Side-chain swaps in a nanobody against a Planctomycetaceae protein

The target is the nickel uptake substrate-specific transmembrane region from Planctomycetaceae, or possibly one domain of it.

Target sequence: MKSKLLVPFLSVVLILSSGCGSQSGDMPEIAIVKGWVKLDGEPVKSASVIFQPEKGRPSVGHTDYDGNFELKYIADKKGAVLGNHKVSISTYKVEEIVESDERHEVPERIPEEYNTRTNLTASVEPGINEINFELNSSRK

Starting nanobody, numbered sequentially along the chain: EVQLQASGGGLVQAGGSLRLSCAASRSFLGFFIMGWYRQAPGKQRELVASISIFGDPIYPDSVKGRFAISRDNAENTVYLQMNSLKPEDTAVYYCNTEDSYGNQFWGQGTQVTVSS

Predicted structure:
């Protein structure tokens, strides 16, 4: 194994220790993931959708006005690693671009069983994945 | 702007323990990777431990079984418990977060010195 192949900081070392050796690249296999999010049948806009694999770096997407998202793994690479993921969907965020208030918190509207205590999972396979989330509000 | 404040470093004898903490100036809900890195003199900065928003930790083999990372989202704080410390663990330790847009934030380092 030659280290000059990598300008790698840490990534190659981590891959070697856990990677099984069959895929000798600097980056895990990534597949495109797109989908939508609805809550009680209505599109959820401006939500963060996080796919956390069993091992490795998560992927994140943001829903648009129609509730559609596409995941990014890193800034210039779309998709998510192959395999099983835990999924978190959240509308909470802090907006920093306000001249006077500096902080503007957007409240969470998604039940916690879909984010902080998520029961959502997804499997990412080679190719293009369309993975949709039909969420329901908490029961009384 | 996220500010990270690391503390808990110091001088300890080999075999001892230290607990580092890193407090963030705001909620961790927007961050999905948090961790600790270290840099010894003459070496590159290396990952020591990371933890997801779900609490799933990742360790390199060099610290596995000796170090434990945890997070407290209510306190916006991540911890690194370091046990069975060795002289080769001597380094400046940095905490780090990465948000959902790929932006990274770094704390100022805290020195850990392990004497033999």
């Amino acid at each position: 194994m030659k280290s000059k192949l990598l300008v790698p900081f840490l990534s190659v070392v981590l891959i070697l220790s856990s990677g099984c050796g069959s895929q000798s690249g600097d980056m895990p296999e990534i597949a495109i993931v797109k989908g939508w999010v609805k809550l009680d049948g209505e599109p959820v806009k401006s939500a963060s959708v996080i796919f956390q694999p069993e091992k490795g770096r998560p992927s994140v997407g943001h829903t648009d006005y129609d509730g559609n998202f596409e995941l990014k793994y890193i800034a210039d690479k779309k998709g998510a690693v192959l395999g099983n993921h835990k999924v978190s969907i959240s509308t909470y965020k802090v907006e920093e671009i306000v001249e006077s208030d500096e902080r503007h918190e957007v409240p969470e509207r998604i039940p916690e069983e879909y984010n902080t205590r998520t029961n959502l999972t997804a499997s990412v396979e080679p190719g293009i994945n369309e993975i949709n989330f039909e969420l329901n509000s908490s029961r009384k | 702007e996220v500010q990270l404040q690391a503390s808990g470093g110091g001088l300890v004898q080999a075999g001892g323990s230290l607990r580092l903490s890193c407090a963030a100036s705001r909620s961790f809900l927007g961050f999905f990777i948090m961790g600790w890195y270290r840099q010894a003199p003459g070496k590159q900065r290396e990952l020591v431990a990371s933890i997801s928003i779900f609490g799933d930790p990742i360790y390199p083999d060099s610290v596995k079984g000796r170090f434990a990372i945890s997070r407290d989202n209510a306190e916006n704080t991540v911890y690194l418990q370091m046990n069975s410390l060795k002289p080769e663990d001597t380094a400046v330790y940095y905490c780090n977060t990465e948000d959902s847009y790929g932006n990274q934030f770094w704390g100022q380092g805290t020195q850990v010195t392990v004497s033999s």

All structures and outcomes here come from computational prediction, and none is measured in an assay.

1. Y101R replaces a binder CDR3 tyrosine that packs against H62 on a target strand. As a variant of the parent, here the starting design, it is predicted to be about as effective a binder. Its pose is uncertain, so what the arginine touches is unknown. The swap is not kept.

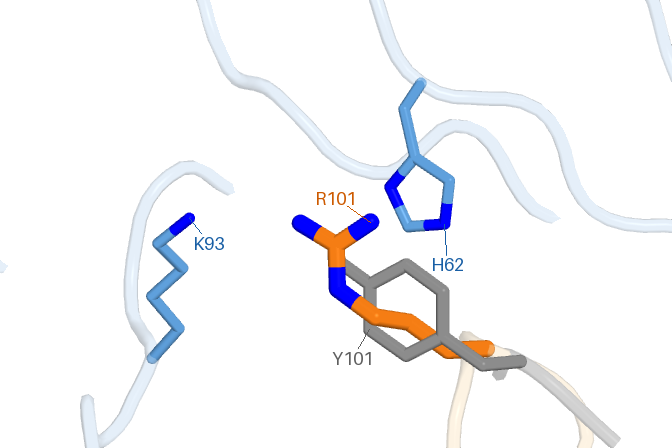
Y101R laid onto the parent's pose near target H62 and K93, with the old side chain gray, the new one orange and target residues blue. Dashes in these pictures mark polar contacts in a single prediction; the text follows the consensus of the predictions, so the two can differ.

2. F32P, S52R and D56N are made together. In the parent, CDR1 residue F32 rests on target I50, P58 and V60, while in CDR2, S52 meets target Q52 and D56 forms a salt bridge with target K86. After these swaps, the binder shows a predicted loss in affinity. No reliable pose emerges. Losing hydrophobic cover, crowding target Q52 or removing the charge pair could each contribute.

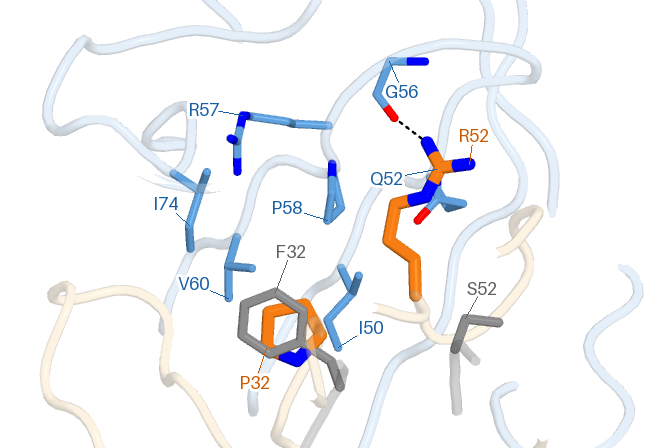
F32P and S52R with target I50, Q52, P58 and V60.

3. I58L alters a CDR2 residue that grazes target G56. It comes with two CDR3 swaps: S100P, at a serine lightly touching target S48, V60 and H62, and G102K, at a glycine with no lasting contact. The combination compromises predicted affinity. The model cannot place this variant with confidence. Proline restricts the backbone and lacks an amide hydrogen, which may hinder CDR3, but its effect is not isolated.

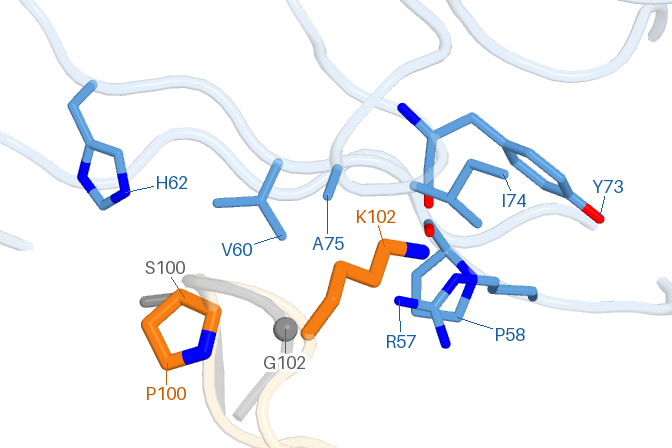
S100P and G102K laid onto the parent's pose near target V60, H62, I74 and A75.

4. F54S removes a CDR2 ring that lies against target Q52, K86, S88 and T118. Against the parent, the variant loses on predicted affinity. Its binding geometry is unresolved, but a small polar serine probably cannot cover the target side chains as the ring does.

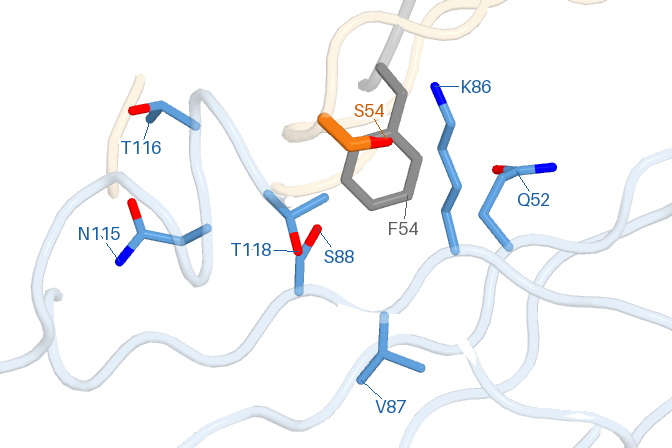
F54S with target Q52, K86, S88 and T118.

5. F54L exchanges the same ring for an aliphatic side chain, and I58D puts a charge at the binder position that skims target G56. This variant is predicted to be a stronger binder than the parent. L54 packs against target Q52 and K86, while D58 makes no persistent contact. Nearby, binder S52 trades packing for a hydrogen bond to target Q52, and binder D56 now also leans on that glutamine. Leucine may preserve nonpolar cover while letting CDR2 settle, although the two swaps are not tested separately. Both enter the new parent.

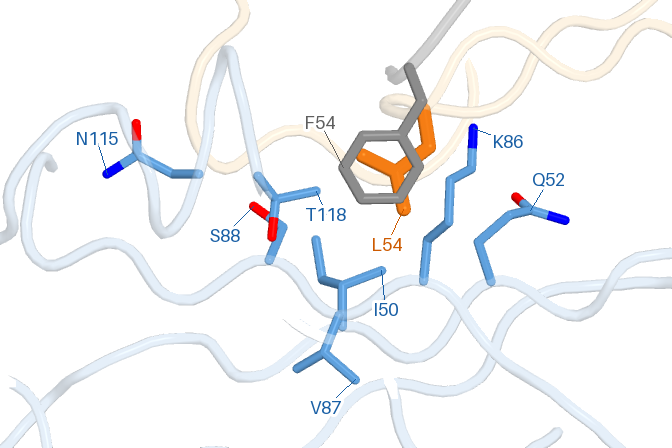
F54L with target I50, Q52, K86 and S88.

6. I33W enlarges a CDR1 side chain that rests against R57 in a target loop. After the swap, affinity is expected to fall below the parent's. The prediction gives no dependable pose. Tryptophan can stack on arginine, but it may be too bulky for the space isoleucine fills here.

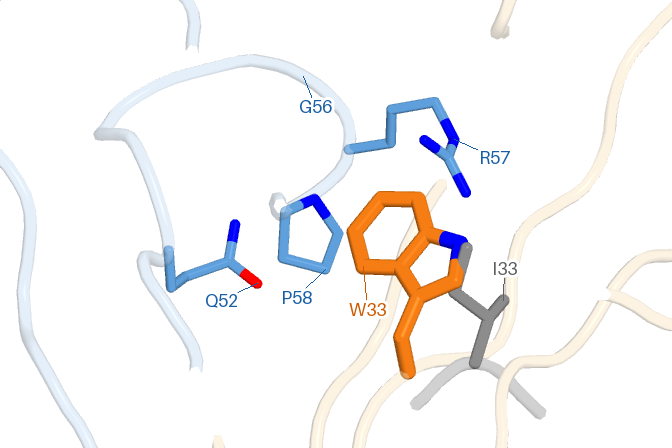
I33W with target Q52, G56, R57 and P58.

7. D56L replaces the binder aspartate lying against target Q52, and S100Y replaces a serine that, in this parent, hydrogen-bonds to target S48 and H62. The pair leaves predicted affinity about the same. The pose shifts, with L56 still against target Q52. Y100 packs on target S48, I50 and H62 and makes a backbone hydrogen bond to that histidine. Either both swaps are tolerated or their effects cancel, and neither is retained.

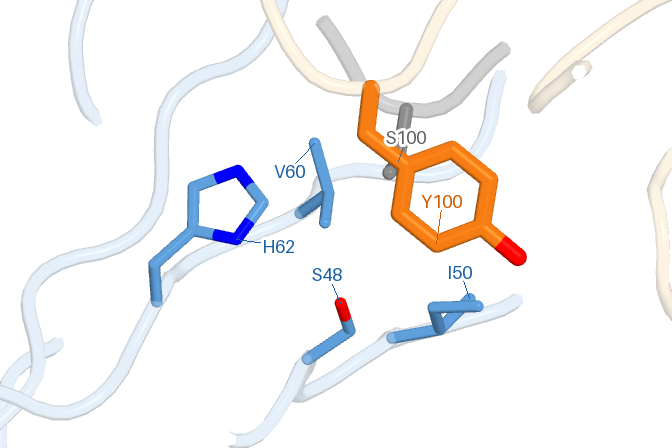
S100Y with target S48, I50, V60 and H62.

8. F32Q and I33E make two neighboring CDR1 residues polar. In the parent, F32 covers target I50, P58, S59 and V60, and I33 contacts target R57. Against the parent, this variant loses heavily on predicted affinity, and its placement is uncertain. A glutamate might in principle pair with the target arginine, but any such benefit is probably outweighed by stripping nonpolar surface from both positions.

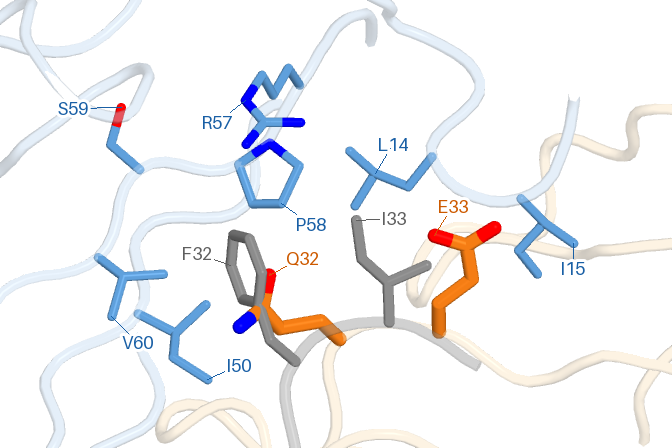
F32Q and I33E with target I50, R57, P58 and V60.

9. F32I puts a beta-branched residue in place of the ring over target I50, P58, S59 and V60, while Y101N shortens the side chain on target H62. The variant is predicted to be a weaker binder than the parent. No trustworthy pose is available to separate the causes. Isoleucine may fit the hydrophobic patch poorly, or asparagine may cover too little of the histidine.

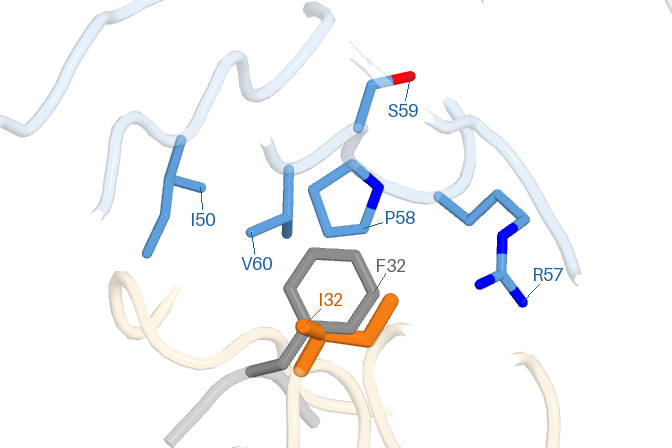
F32I with target I50, P58, S59 and V60.

10. R26D reverses the charge of a CDR1 residue that now packs on target V94. It is combined with L54P, at the binder's contact with target Q52 and K86, and Y101A, at its contact with target H62. After these swaps, the binder shows a large predicted loss in affinity. Its position on the target is unsettled. All three CDRs lose side-chain bulk at once, and proline may also distort CDR2, so no single cause can be assigned.

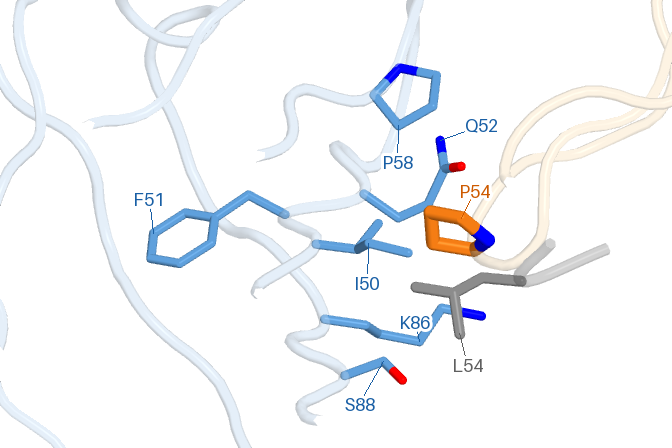
L54P laid onto the parent's pose near target I50, Q52, K86 and S88.

11. F32W enlarges the binder ring on target I50, P58, S59 and V60, and Y101F removes the hydroxyl from the ring on target H62. Together they severely compromise predicted affinity. The model finds no convincing arrangement for the complex. Overfilling position 32 is a plausible cause, though a role for the lost hydroxyl cannot be excluded. Keeping both residues aromatic is evidently not enough.

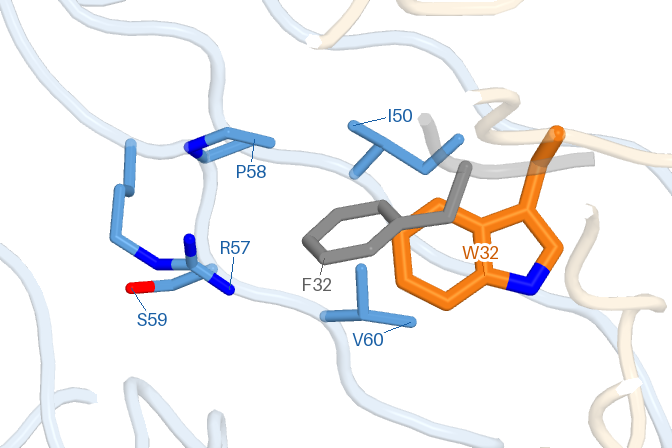
F32W with target I50, P58, S59 and V60.

12. S100L, made alone, replaces the CDR3 serine that hydrogen-bonds to target S48 and H62. Against the parent, the variant wins on predicted affinity by a wide margin. L100 makes a backbone hydrogen bond to target H62, and the bond to target S48 is gone. These contacts do not explain the size of the gain. Leucine may favor a loop shape that presents the backbone to the target strand. The swap is carried forward.

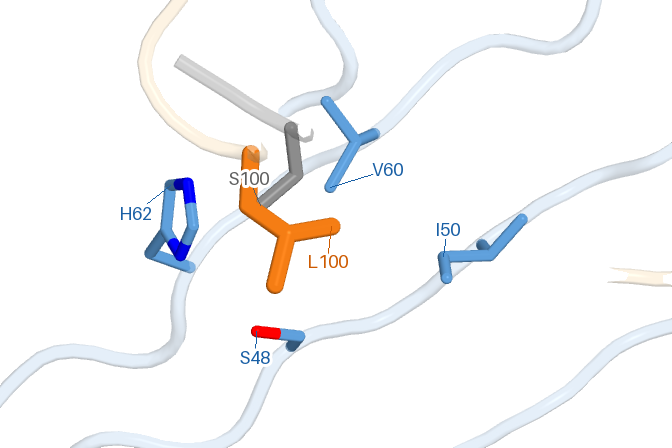
S100L with target S48, I50, V60 and H62.

13. F32L trims the CDR1 side chain that covers target I50, P58, S59 and V60. The variant is predicted to bind about as well as the parent. In a shifted pose, leucine keeps target I50, P58 and V60 but no longer packs on S59. This suggests that the patch needs a well-fitting hydrophobic group and does not require a ring. The parent is unchanged.

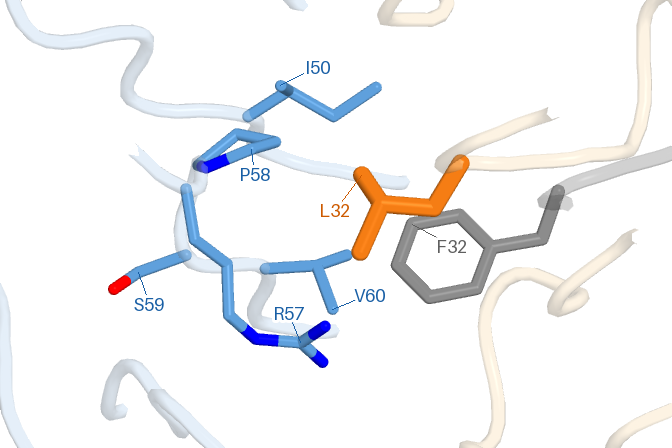
F32L with target I50, P58, S59 and V60.

14. R26Y replaces a binder arginine that only brushes target E96 and R103 in this parent. L54P replaces the leucine now packed on target I50, Q52 and S88. After the two swaps, predicted affinity falls far below the parent's. The binder adopts a different pose, in which neither new residue holds a stable contact. L54P is common to this variant and variant 10, which suggests that proline disrupts CDR2 packing, but both also alter R26.

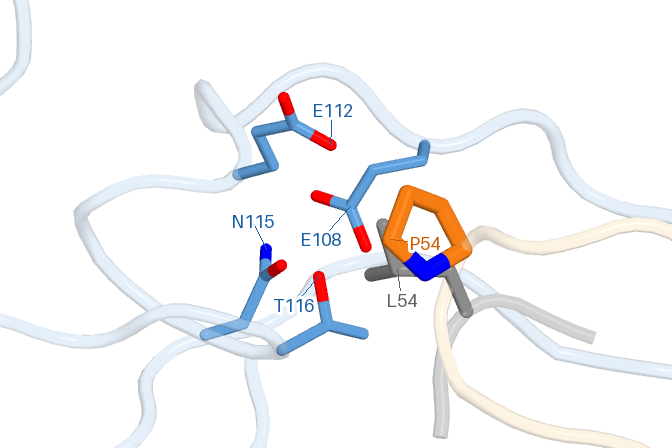
L54P, with the parent laid onto the variant's pose, near target E108, E112, N115 and T116.

15. L29D replaces a CDR1 leucine that packs on target Y92. It is joined by F32L, over target I50, P58, S59 and V60, and by G102L, at a CDR3 glycine that still has no regular partner. The combination boosts predicted affinity. The pose shifts, D29 has no sustained contact, and L32 stays on target I50, P58 and V60. L102 gains packing against target V60 and the loop residues K72, I74 and A75. Since F32L alone is about neutral, this new, largely nonpolar contact is the likeliest source of the gain, although G102L is not isolated. All three swaps are kept.

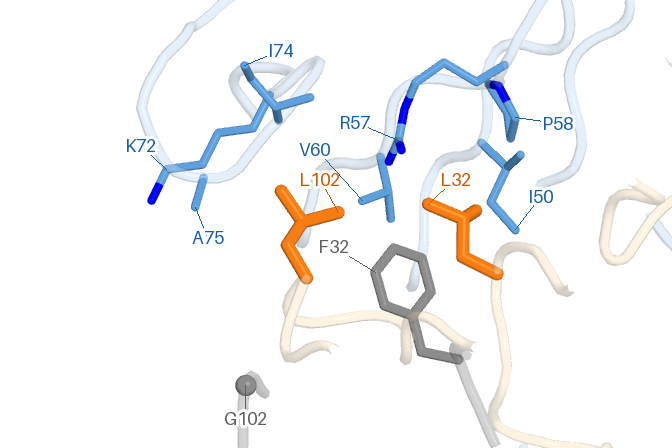
F32L and G102L with target I50, P58, V60, K72, I74 and A75.

Variant 15 is the best design overall, carrying L29D, F32L, F54L, I58D, S100L and G102L. Its interface is modelled with confidence, and it is predicted to bind far more strongly than the starting nanobody.

Final sequence: EVQLQASGGGLVQAGGSLRLSCAASRSFDGFLIMGWYRQAPGKQRELVASISILGDPDYPDSVKGRFAISRDNAENTVYLQMNSLKPEDTAVYYCNTEDLYLNQFWGQGTQVTVSS

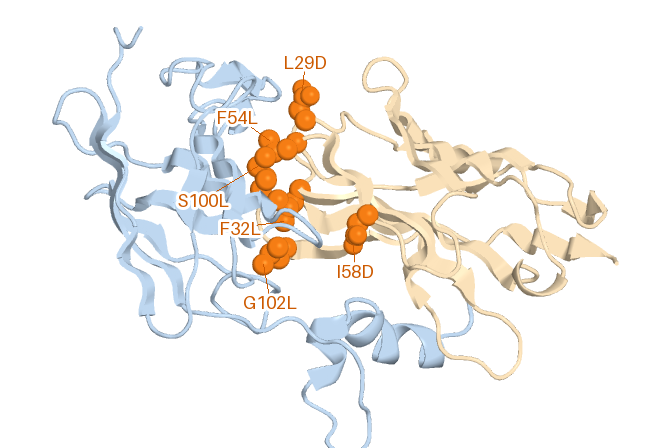
The final complex, with the target pale blue, the binder pale orange and side chains that differ from the start as orange spheres.

The predictions favor medium-sized hydrophobic side chains across the target's strands and adjoining loops. Binder position 32 suits leucine or phenylalanine over target I50, P58 and V60, with binder I53 adding cover on I50. Binder I33 suits target R57, and L54 suits target Q52 and S88. In CDR3, leucine at 100 gives the clearest single gain and keeps a backbone hydrogen bond to target H62. Binder Y101 packs on that histidine, although arginine there is about neutral in an uncertain pose. Leucine at 102 extends the interface to target K72, I74 and A75.

In the favored model, polar contacts complete the interface: binder S52 hydrogen-bonds to target Q52, binder D56 pairs with target K86, and binder E98 pairs with target R57. Binder R26 and K64 remain near like charges, target R103 and K55 respectively, and no variant shows that relieving this helps.

The predictions disfavor tryptophan at binder position 33 and serine at 54. On the weaker evidence of combined swaps, they also disfavor proline at 32, 54 or 100, polar residues at 32 and 33, and tryptophan or isoleucine at 32.